Mutational analysis of a minibinder against a YCII-related domain-containing protein

The target was a YCII-related domain-containing protein from Pseudomonadota.

Target sequence: MKYLILIYGAESDWADLSPERAAEIMGAYGAYTEKLQAAGVFVAGDELDAVATAKSVRGVGGTQVVDGPFVDTKESLGGYYLIECATEAEALNWAKQAPTMLHGGGVELRPVMVR

Starting binder sequence: EREYFIRKAEDLLREFRREARDLRKKIRDEKQRRALRVAYDVARKQVRGAIRRLESSDDSDRVSARQARFVLRRARRMFRFLIRIFLRRLRRDQ

The two are predicted to dock like this:
Amino acid sequence: MKYLILIYGAESDWADLSPERAAEIMGAYGAYTEKLQAAGVFVAGDELDAVATAKSVRGVGGTQVVDGPFVDTKESLGGYYLIECATEAEALNWAKQAPTMLHGGGVELRPVMVR
Amino acid sequence: EREYFIRKAEDLLREFRREARDLRKKIRDEKQRRALRVAYDVARKQVRGAIRRLESSDDSDRVSARQARFVLRRARRMFRFLIRIFLRRLRRDQ
Repeated sequence: MKYLILIYGAESDWADLSPERAAEIMGAYGAYTEKLQAAGVFVAGDELDAVATAKSVRGVGGTQVVDGPFVDTKESLGGYYLIECATEAEALNWAKQAPTMLHGGGVELRPVMVR
Repeated sequence: EREYFIRKAEDLLREFRREARDLRKKIRDEKQRRALRVAYDVARKQVRGAIRRLESSDDSDRVSARQARFVLRRARRMFRFLIRIFLRRLRRDQ
């Protein structure tokens, strides 16, 4: 089954990052991606642009375009992984290993519907 | 092919090196110069590590090539993010 690991954080925490801290975070996510690949569960993953670049489309027929994210919160979606593994317990274990402790926020694990 | 993605990775490493060199010319603070060197080394290790992992995999040539492209794209984005942070720091310190 496939699962999304949705990475959330406050963009204000990113605004004051030192170069040293940013390099540490980059290294941690690199190592995390390598673990996913070595275990054979990595499907895709990417970093999203700033939340201010988001557009939300609403209304019947998609007639309303609103600047910003669909849900306006302090912690916004900043990136994602798509993984494939045998059980939800296994997927949850991977979600717990995401290095969000280095920048705060957290992750949401969401199963992808199988048809 | 592994040769194709290795060439792409080498191009990316040359890009990282060029950008780090150009930015280092603008940094006067020795502590910040050291931090840039560390950031460059982290980015380089990620690209080289992904290539080595792919090269040692016996069973996953097509999957490995796709995954290598994702890793290379991500490494480029992360490195450019670091460069933007350094540039922002330089403007503040001016």

All structures and effects on binding were computed rather than measured, and may be in error.

Variant 1. Q67N shortened a residue in binder helix 3 that lay against target F42 and hydrogen-bonded to its backbone. The mutation was expected to enhance affinity, and this variant became the working design. N67 instead rested against target Q37 and made a backbone hydrogen bond with it, while binder F70 shifted from target A44 to T33 and G45. The shorter amide may have let the helix seat more favorably.

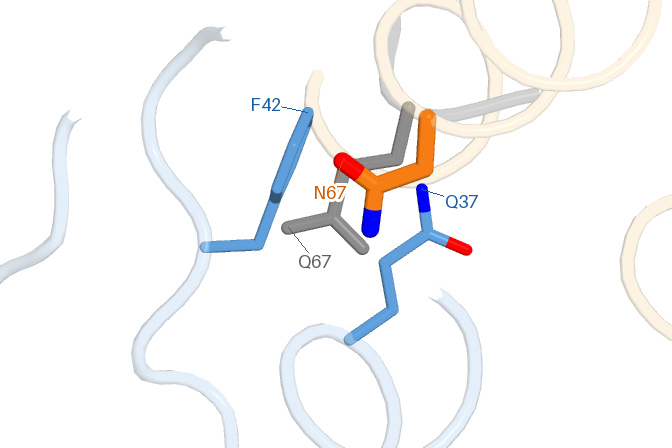
Q67N is shown with target Q37 and F42, with the old side chain in gray, the new one in orange and target residues in blue. Each close-up shows one of several predicted models, with close polar atoms joined by dashes; the text follows the consensus of the predictions, so the two can differ.

Variant 2. R53H/R89K replaced two arginines. R53, in helix 2, formed a salt bridge with target E34 and a hydrogen bond with Q37, while R89, in helix 3, grazed target S18 and P19. The pair was expected to reduce affinity and was dropped. K89 contacted target P19, but H53 had no lasting partner, and binder N67 lost its bond to target Q37. Weaker polar anchoring was a plausible cause, although neither mutation was tested alone.

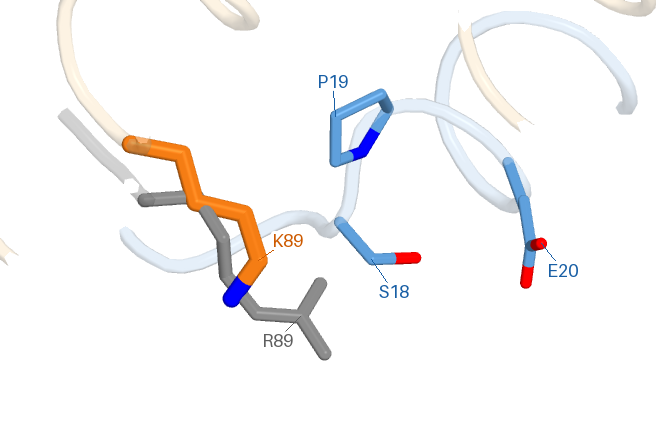
R89K is shown with target S18, P19 and E20.

Variant 3. In K31E/F70W/L82H, the original K31 brushed target E20, F70 covered target T33, F42 and G45, and L82 lay against target A22, A23 and M26. A large reduction in affinity was expected, so the working design was unchanged. No reliable bound arrangement emerged. Charge repulsion near E20, an oversized ring at binder position 70 or a polar histidine on a nonpolar patch could each have contributed.

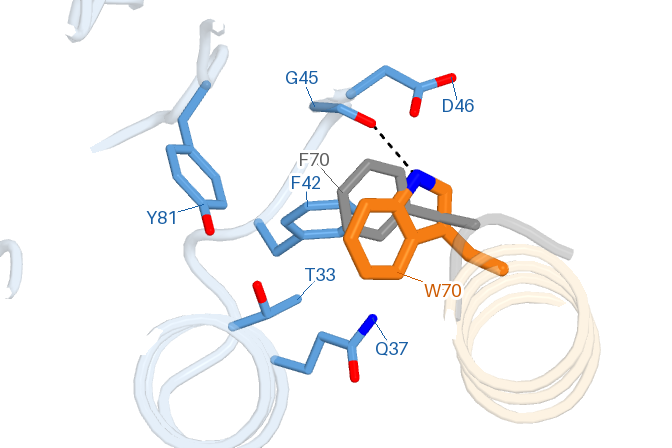
F70W is shown with target T33, Q37, F42, G45, D46 and Y81.

Variant 4. Q46Y/R73D/F81L altered a helix 2 glutamine bonded to the backbone of target M26, a helix 3 arginine skimming target G45 and D46, and a phenylalanine resting on target W14. This combination was expected to reduce affinity sharply and was set aside. Its placement on the target was too uncertain to assign contacts. Possible liabilities included a lost hydrogen bond, an acid facing target D46 and poorer aromatic packing.

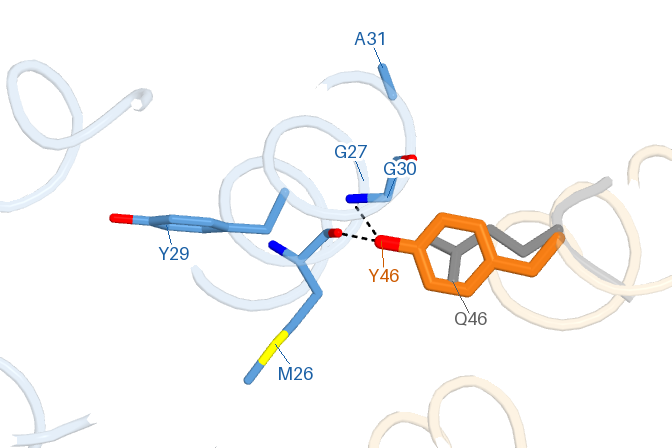
Q46Y is shown with target M26, G27, Y29 and G30.

Variant 5. A43F/R74Q changed a helix 2 alanine without a stable target contact and a helix 3 arginine lying against target Y29. Together they were expected to enhance affinity greatly, and both entered the working design. Binder F43 reached target M26, and Q74 hydrogen-bonded to target T33 and Y81. Binder M78 also met target Y29, while K31 and the like-charged D29 approached target E20. Added nonpolar burial and an amide suited to the target's hydroxyl groups probably explained the gain, in unknown proportions.

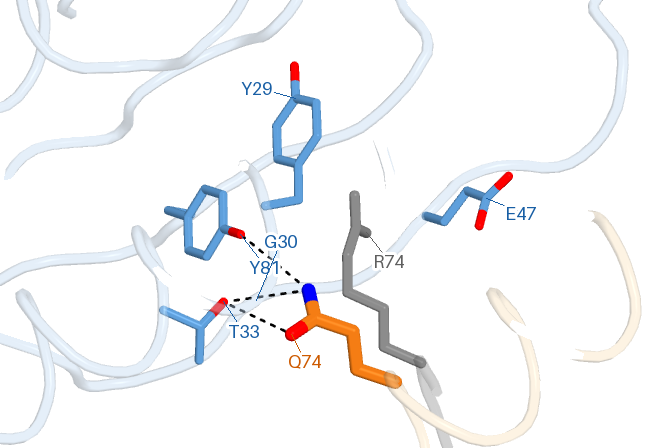
R74Q is shown with target Y29, T33, E47 and Y81.

Variant 6. F43G removed the newly introduced ring that touched target M26. Affinity was expected to fall steeply, and F43 was retained. Glycine made no stable contact, and binder R88 lost a hydrogen bond to the backbone of target L17. The result suggested that the ring was useful, though glycine could also have destabilized helix 2.

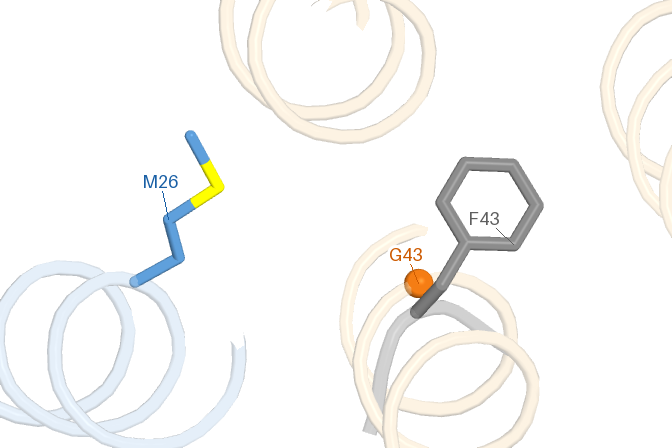
F43G is shown with target M26.

Variant 7. R73Q/L82F/I85A fell along helix 3, where R73 formed a salt bridge with target D46, L82 touched target A22 and A23, and I85 touched target P19 and A22. Reduced affinity was expected, and the mutations were not kept. Q73 and A85 made no lasting contacts, and F82 lay over target P19 and A22. Binder R89 gained hydrogen bonds to the nearby target backbone as R88 lost its own. The missing salt bridge and isoleucine packing may have outweighed the gains.

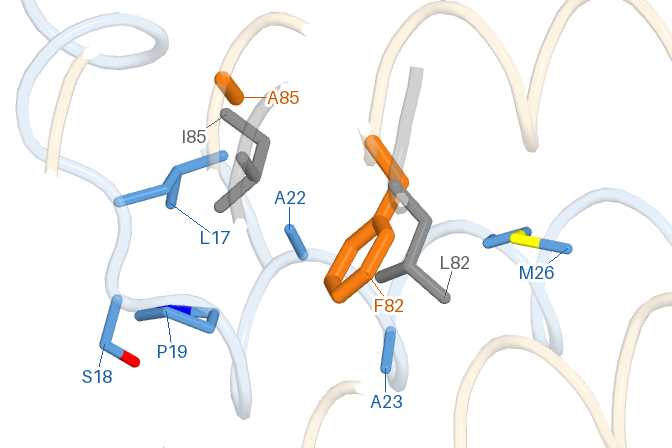
L82F/I85A is shown with target L17, P19, A22 and A23.

Variant 8. R66T/M78Y/F86L involved an arginine at the fringe of target F42 and V43, a methionine against target M26 and Y29, and a phenylalanine on target P19. Affinity was expected to stay about the same, and the working design stood. Y78 kept the methionine's partners and added a hydrogen bond to target E47, L86 still covered P19, and T66 only grazed V43. The cost of stripping water from the newly paired groups, or binder R88's lost bond to target L17, may have offset any benefit.

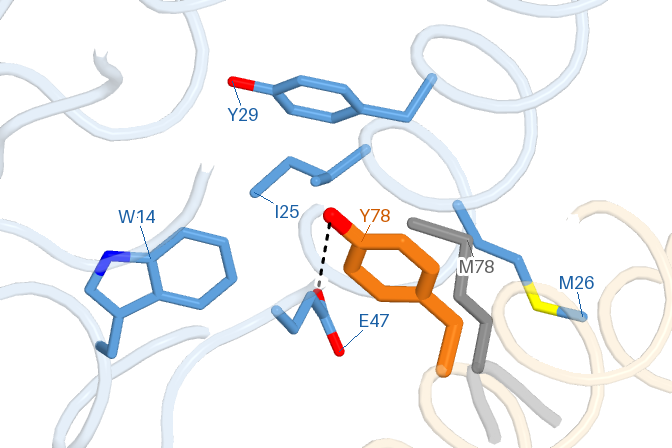
M78Y is shown with target W14, I25, M26, Y29 and E47.

Variant 9. M78F alone replaced the helix 3 methionine lying against target M26 and Y29. It was expected to enhance affinity and was carried forward. F78 had the same partners, so the contacts alone did not explain the gain. A rigid, nonpolar ring may have filled the space better while giving up less flexibility on binding.

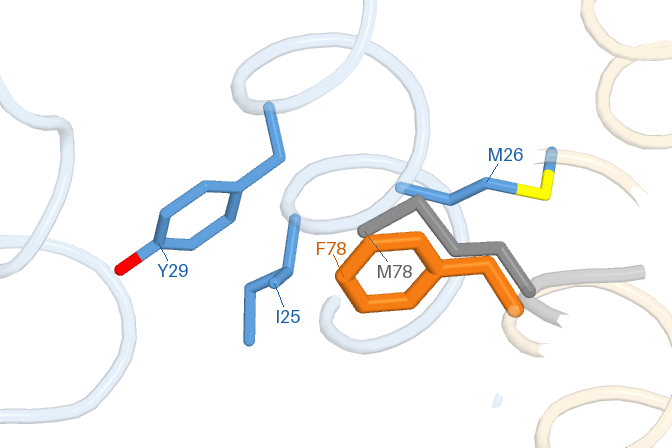
M78F is shown with target I25, M26 and Y29.

Variant 10. F70I substituted a branched aliphatic side chain for the ring spanning target T33, F42, G45 and Y81. The expected effect was a large reduction in affinity, and F70 stayed. I70 reached only target F42, with which binder N67 lost contact. Isoleucine apparently lacked the reach and flat face needed to cover this surface, including the backbone left open at G45.

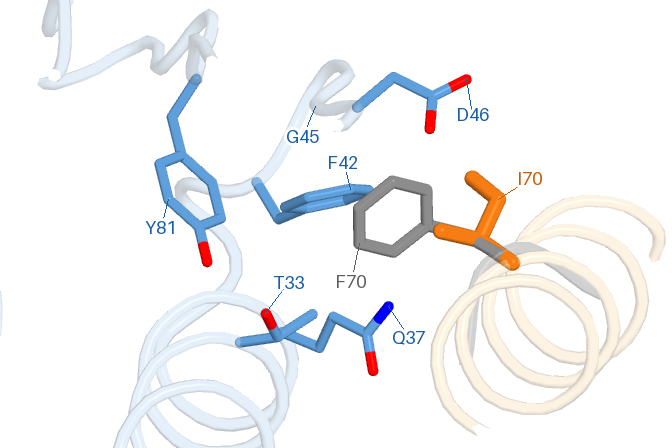
F70I is shown with target T33, F42, G45 and Y81.

Variant 11. Q46T/L82W shortened the glutamine bonded to the backbone of target M26 and enlarged the leucine facing target A22 and A23. The variant was expected to reduce affinity severely and was discarded. No dependable complex was obtained. Threonine may have been too short to preserve the bond, or tryptophan too bulky for the close approach to the target helix.

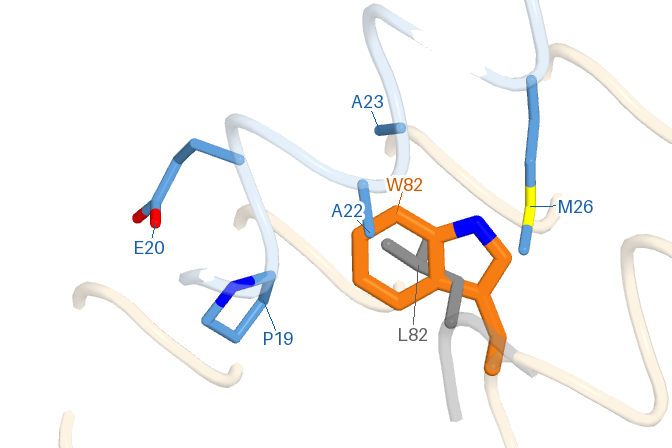
L82W is shown with target P19, A22, A23 and M26.

Variant 12. D41G removed a helix 2 aspartate that had no persistent contact with the target. Little change in affinity was expected, and the mutation was not adopted. G41 likewise had no target partner. Its tolerance here suggested that the penalty for F43G reflected that particular site more than a general intolerance of glycine in helix 2.

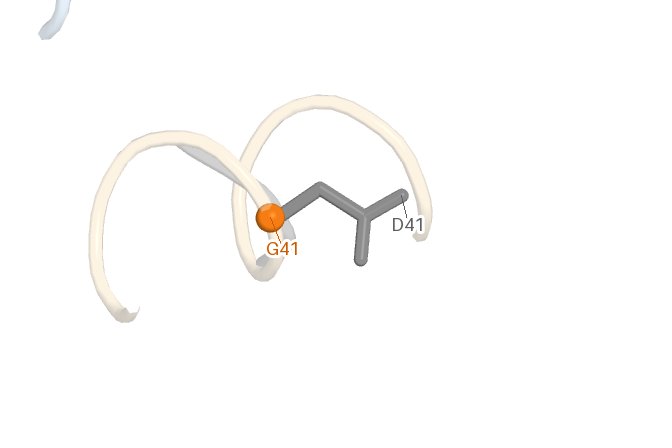
D41G is shown, with no target residue near enough to be drawn.

Variant 13. F70L/F78W changed two helix 3 rings, the first covering target T33, F42, G45 and Y81 and the second target M26 and Y29. Greatly reduced affinity was expected, so both phenylalanines remained. L70 held no stable contact, and W78 touched target W14, I25 and M26 but left Y29. The bonds from binder N67 to target Q37 and from binder Q74 to target Y81 disappeared, as did binder F79's contact with M26. Loss of the ring at position 70 was a likely contributor, given F70I, though tryptophan could also have displaced the helix.

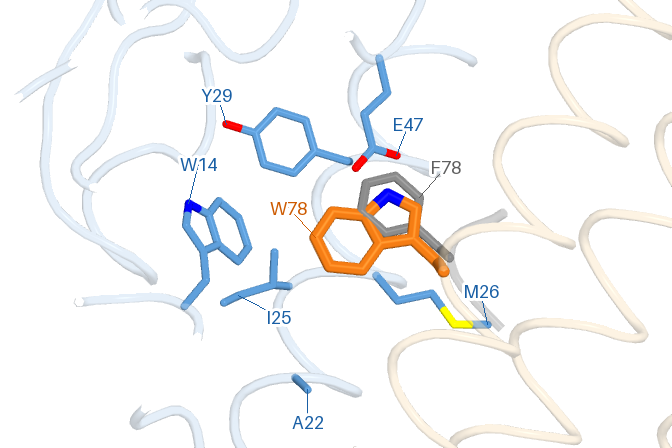
F78W is shown with target W14, I25, M26 and Y29.

Variant 14. N67M replaced the asparagine that touched target Q37 and F42 and made a backbone hydrogen bond with Q37. This single mutation was expected to reduce affinity greatly and was rejected. The binder could no longer be placed with confidence. Since asparagine had also outperformed glutamine, the site seemed to favor a short polar side chain.

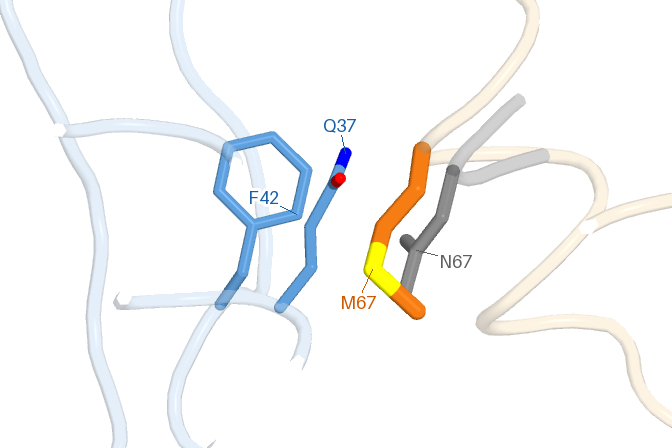
N67M is shown with target Q37 and F42.

Variant 15. R53S shortened the helix 2 arginine, which at this stage hydrogen-bonded to target Q37. Expected affinity was essentially unchanged, and the working design kept R53. S53 made no stable contact, and binder N67 left target F42, while binder R66 settled against target V43. The arginine's bond thus appeared dispensable, which cautioned against blaming position 53 alone for the R53H/R89K result.

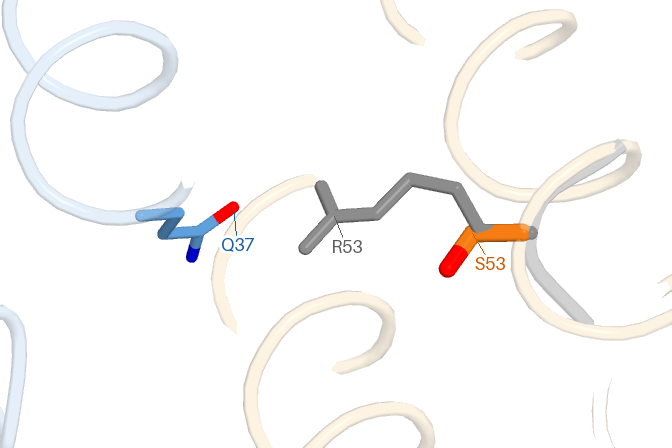
R53S is shown with target Q37.

Variant 16. V42I/V71T/F86L changed a helix 2 valine on target M26, a helix 3 valine in marginal contact with target T33 and Q37, and the phenylalanine on target P19. The set was expected to enhance affinity and joined the working design. I42 spanned target M26 and G27, T71 hydrogen-bonded to Q37, and L86 held P19. Elsewhere, binder A35 and F43 gained contacts with target P19 and M26, respectively, and binder R53 traded target Q37 for a salt bridge with E34. Fuller packing and the new hydroxyl probably helped, but no mutation was isolated.

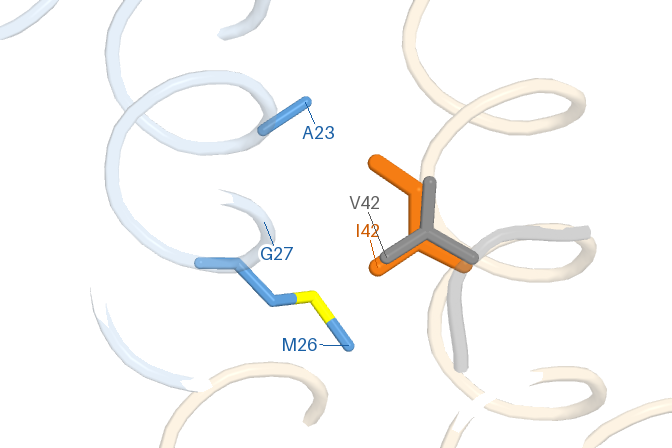
V42I is shown with target A23, M26 and G27.

Variant 17. F81Y added a hydroxyl to the helix 3 ring nestled among target W14, L17 and A22. It was expected to reduce affinity and was not retained. The tyrosine moved to target M26, which lost its packing with binder I42 and F43 and its backbone bond with binder Q46. The nonpolar pocket may have excluded the hydroxyl, pushing the ring where it disturbed neighboring contacts.

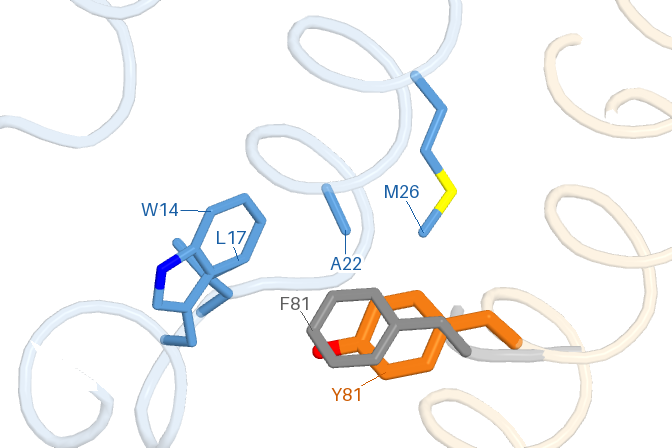
F81Y is shown with target W14, L17, A22 and M26.

The best design overall was variant 16, which carried V42I/A43F/Q67N/V71T/R74Q/M78F/F86L. Its interface was modelled with confidence, and its affinity was expected to be greatly enhanced over that of the starting binder.

Final binder sequence: EREYFIRKAEDLLREFRREARDLRKKIRDEKQRRALRVAYDIFRKQVRGAIRRLESSDDSDRVSARNARFTLRQARRFFRFLIRILLRRLRRDQ

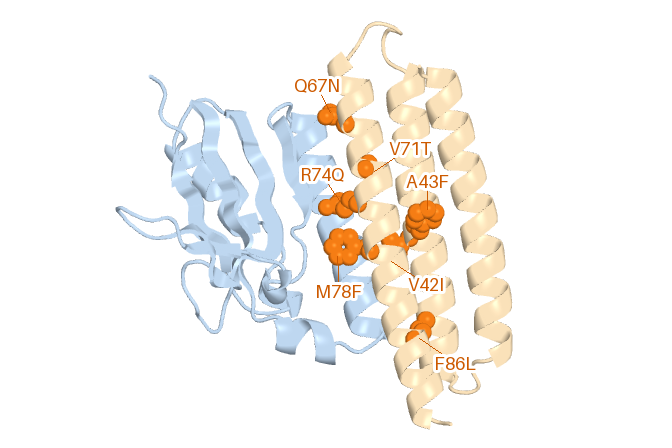
The final complex is shown with the target in pale blue, the binder in pale orange and side chains differing from the start as orange spheres.

Overall, the predictions favored a binder that surrounded target M26 with nonpolar side chains (I42, F43, F78 and F79) and bonded to its backbone through Q46. They favored phenylalanine at binder position 81, against target W14, L17 and A22, and at position 70, across target T33, F42, G45 and Y81. Moderately sized aliphatic residues at binder positions 82, 85 and 86 covered target P19, A22 and A23. Neutral polar groups suited the remaining core: binder N67 and T71 met target Q37, and Q74 bridged target T33 and Y81. Binder R73 and R77 complemented the charge of target D46.

The predictions disfavored aliphatic replacements for binder F70, glycine at 43, methionine at 67 and tyrosine at 81. Tryptophan at 70 or 78, rings at 82 and removal of the positive charge at 73 also fared poorly, though only tested alongside other mutations. Binder positions 41 and 53 tolerated small side chains with little predicted effect.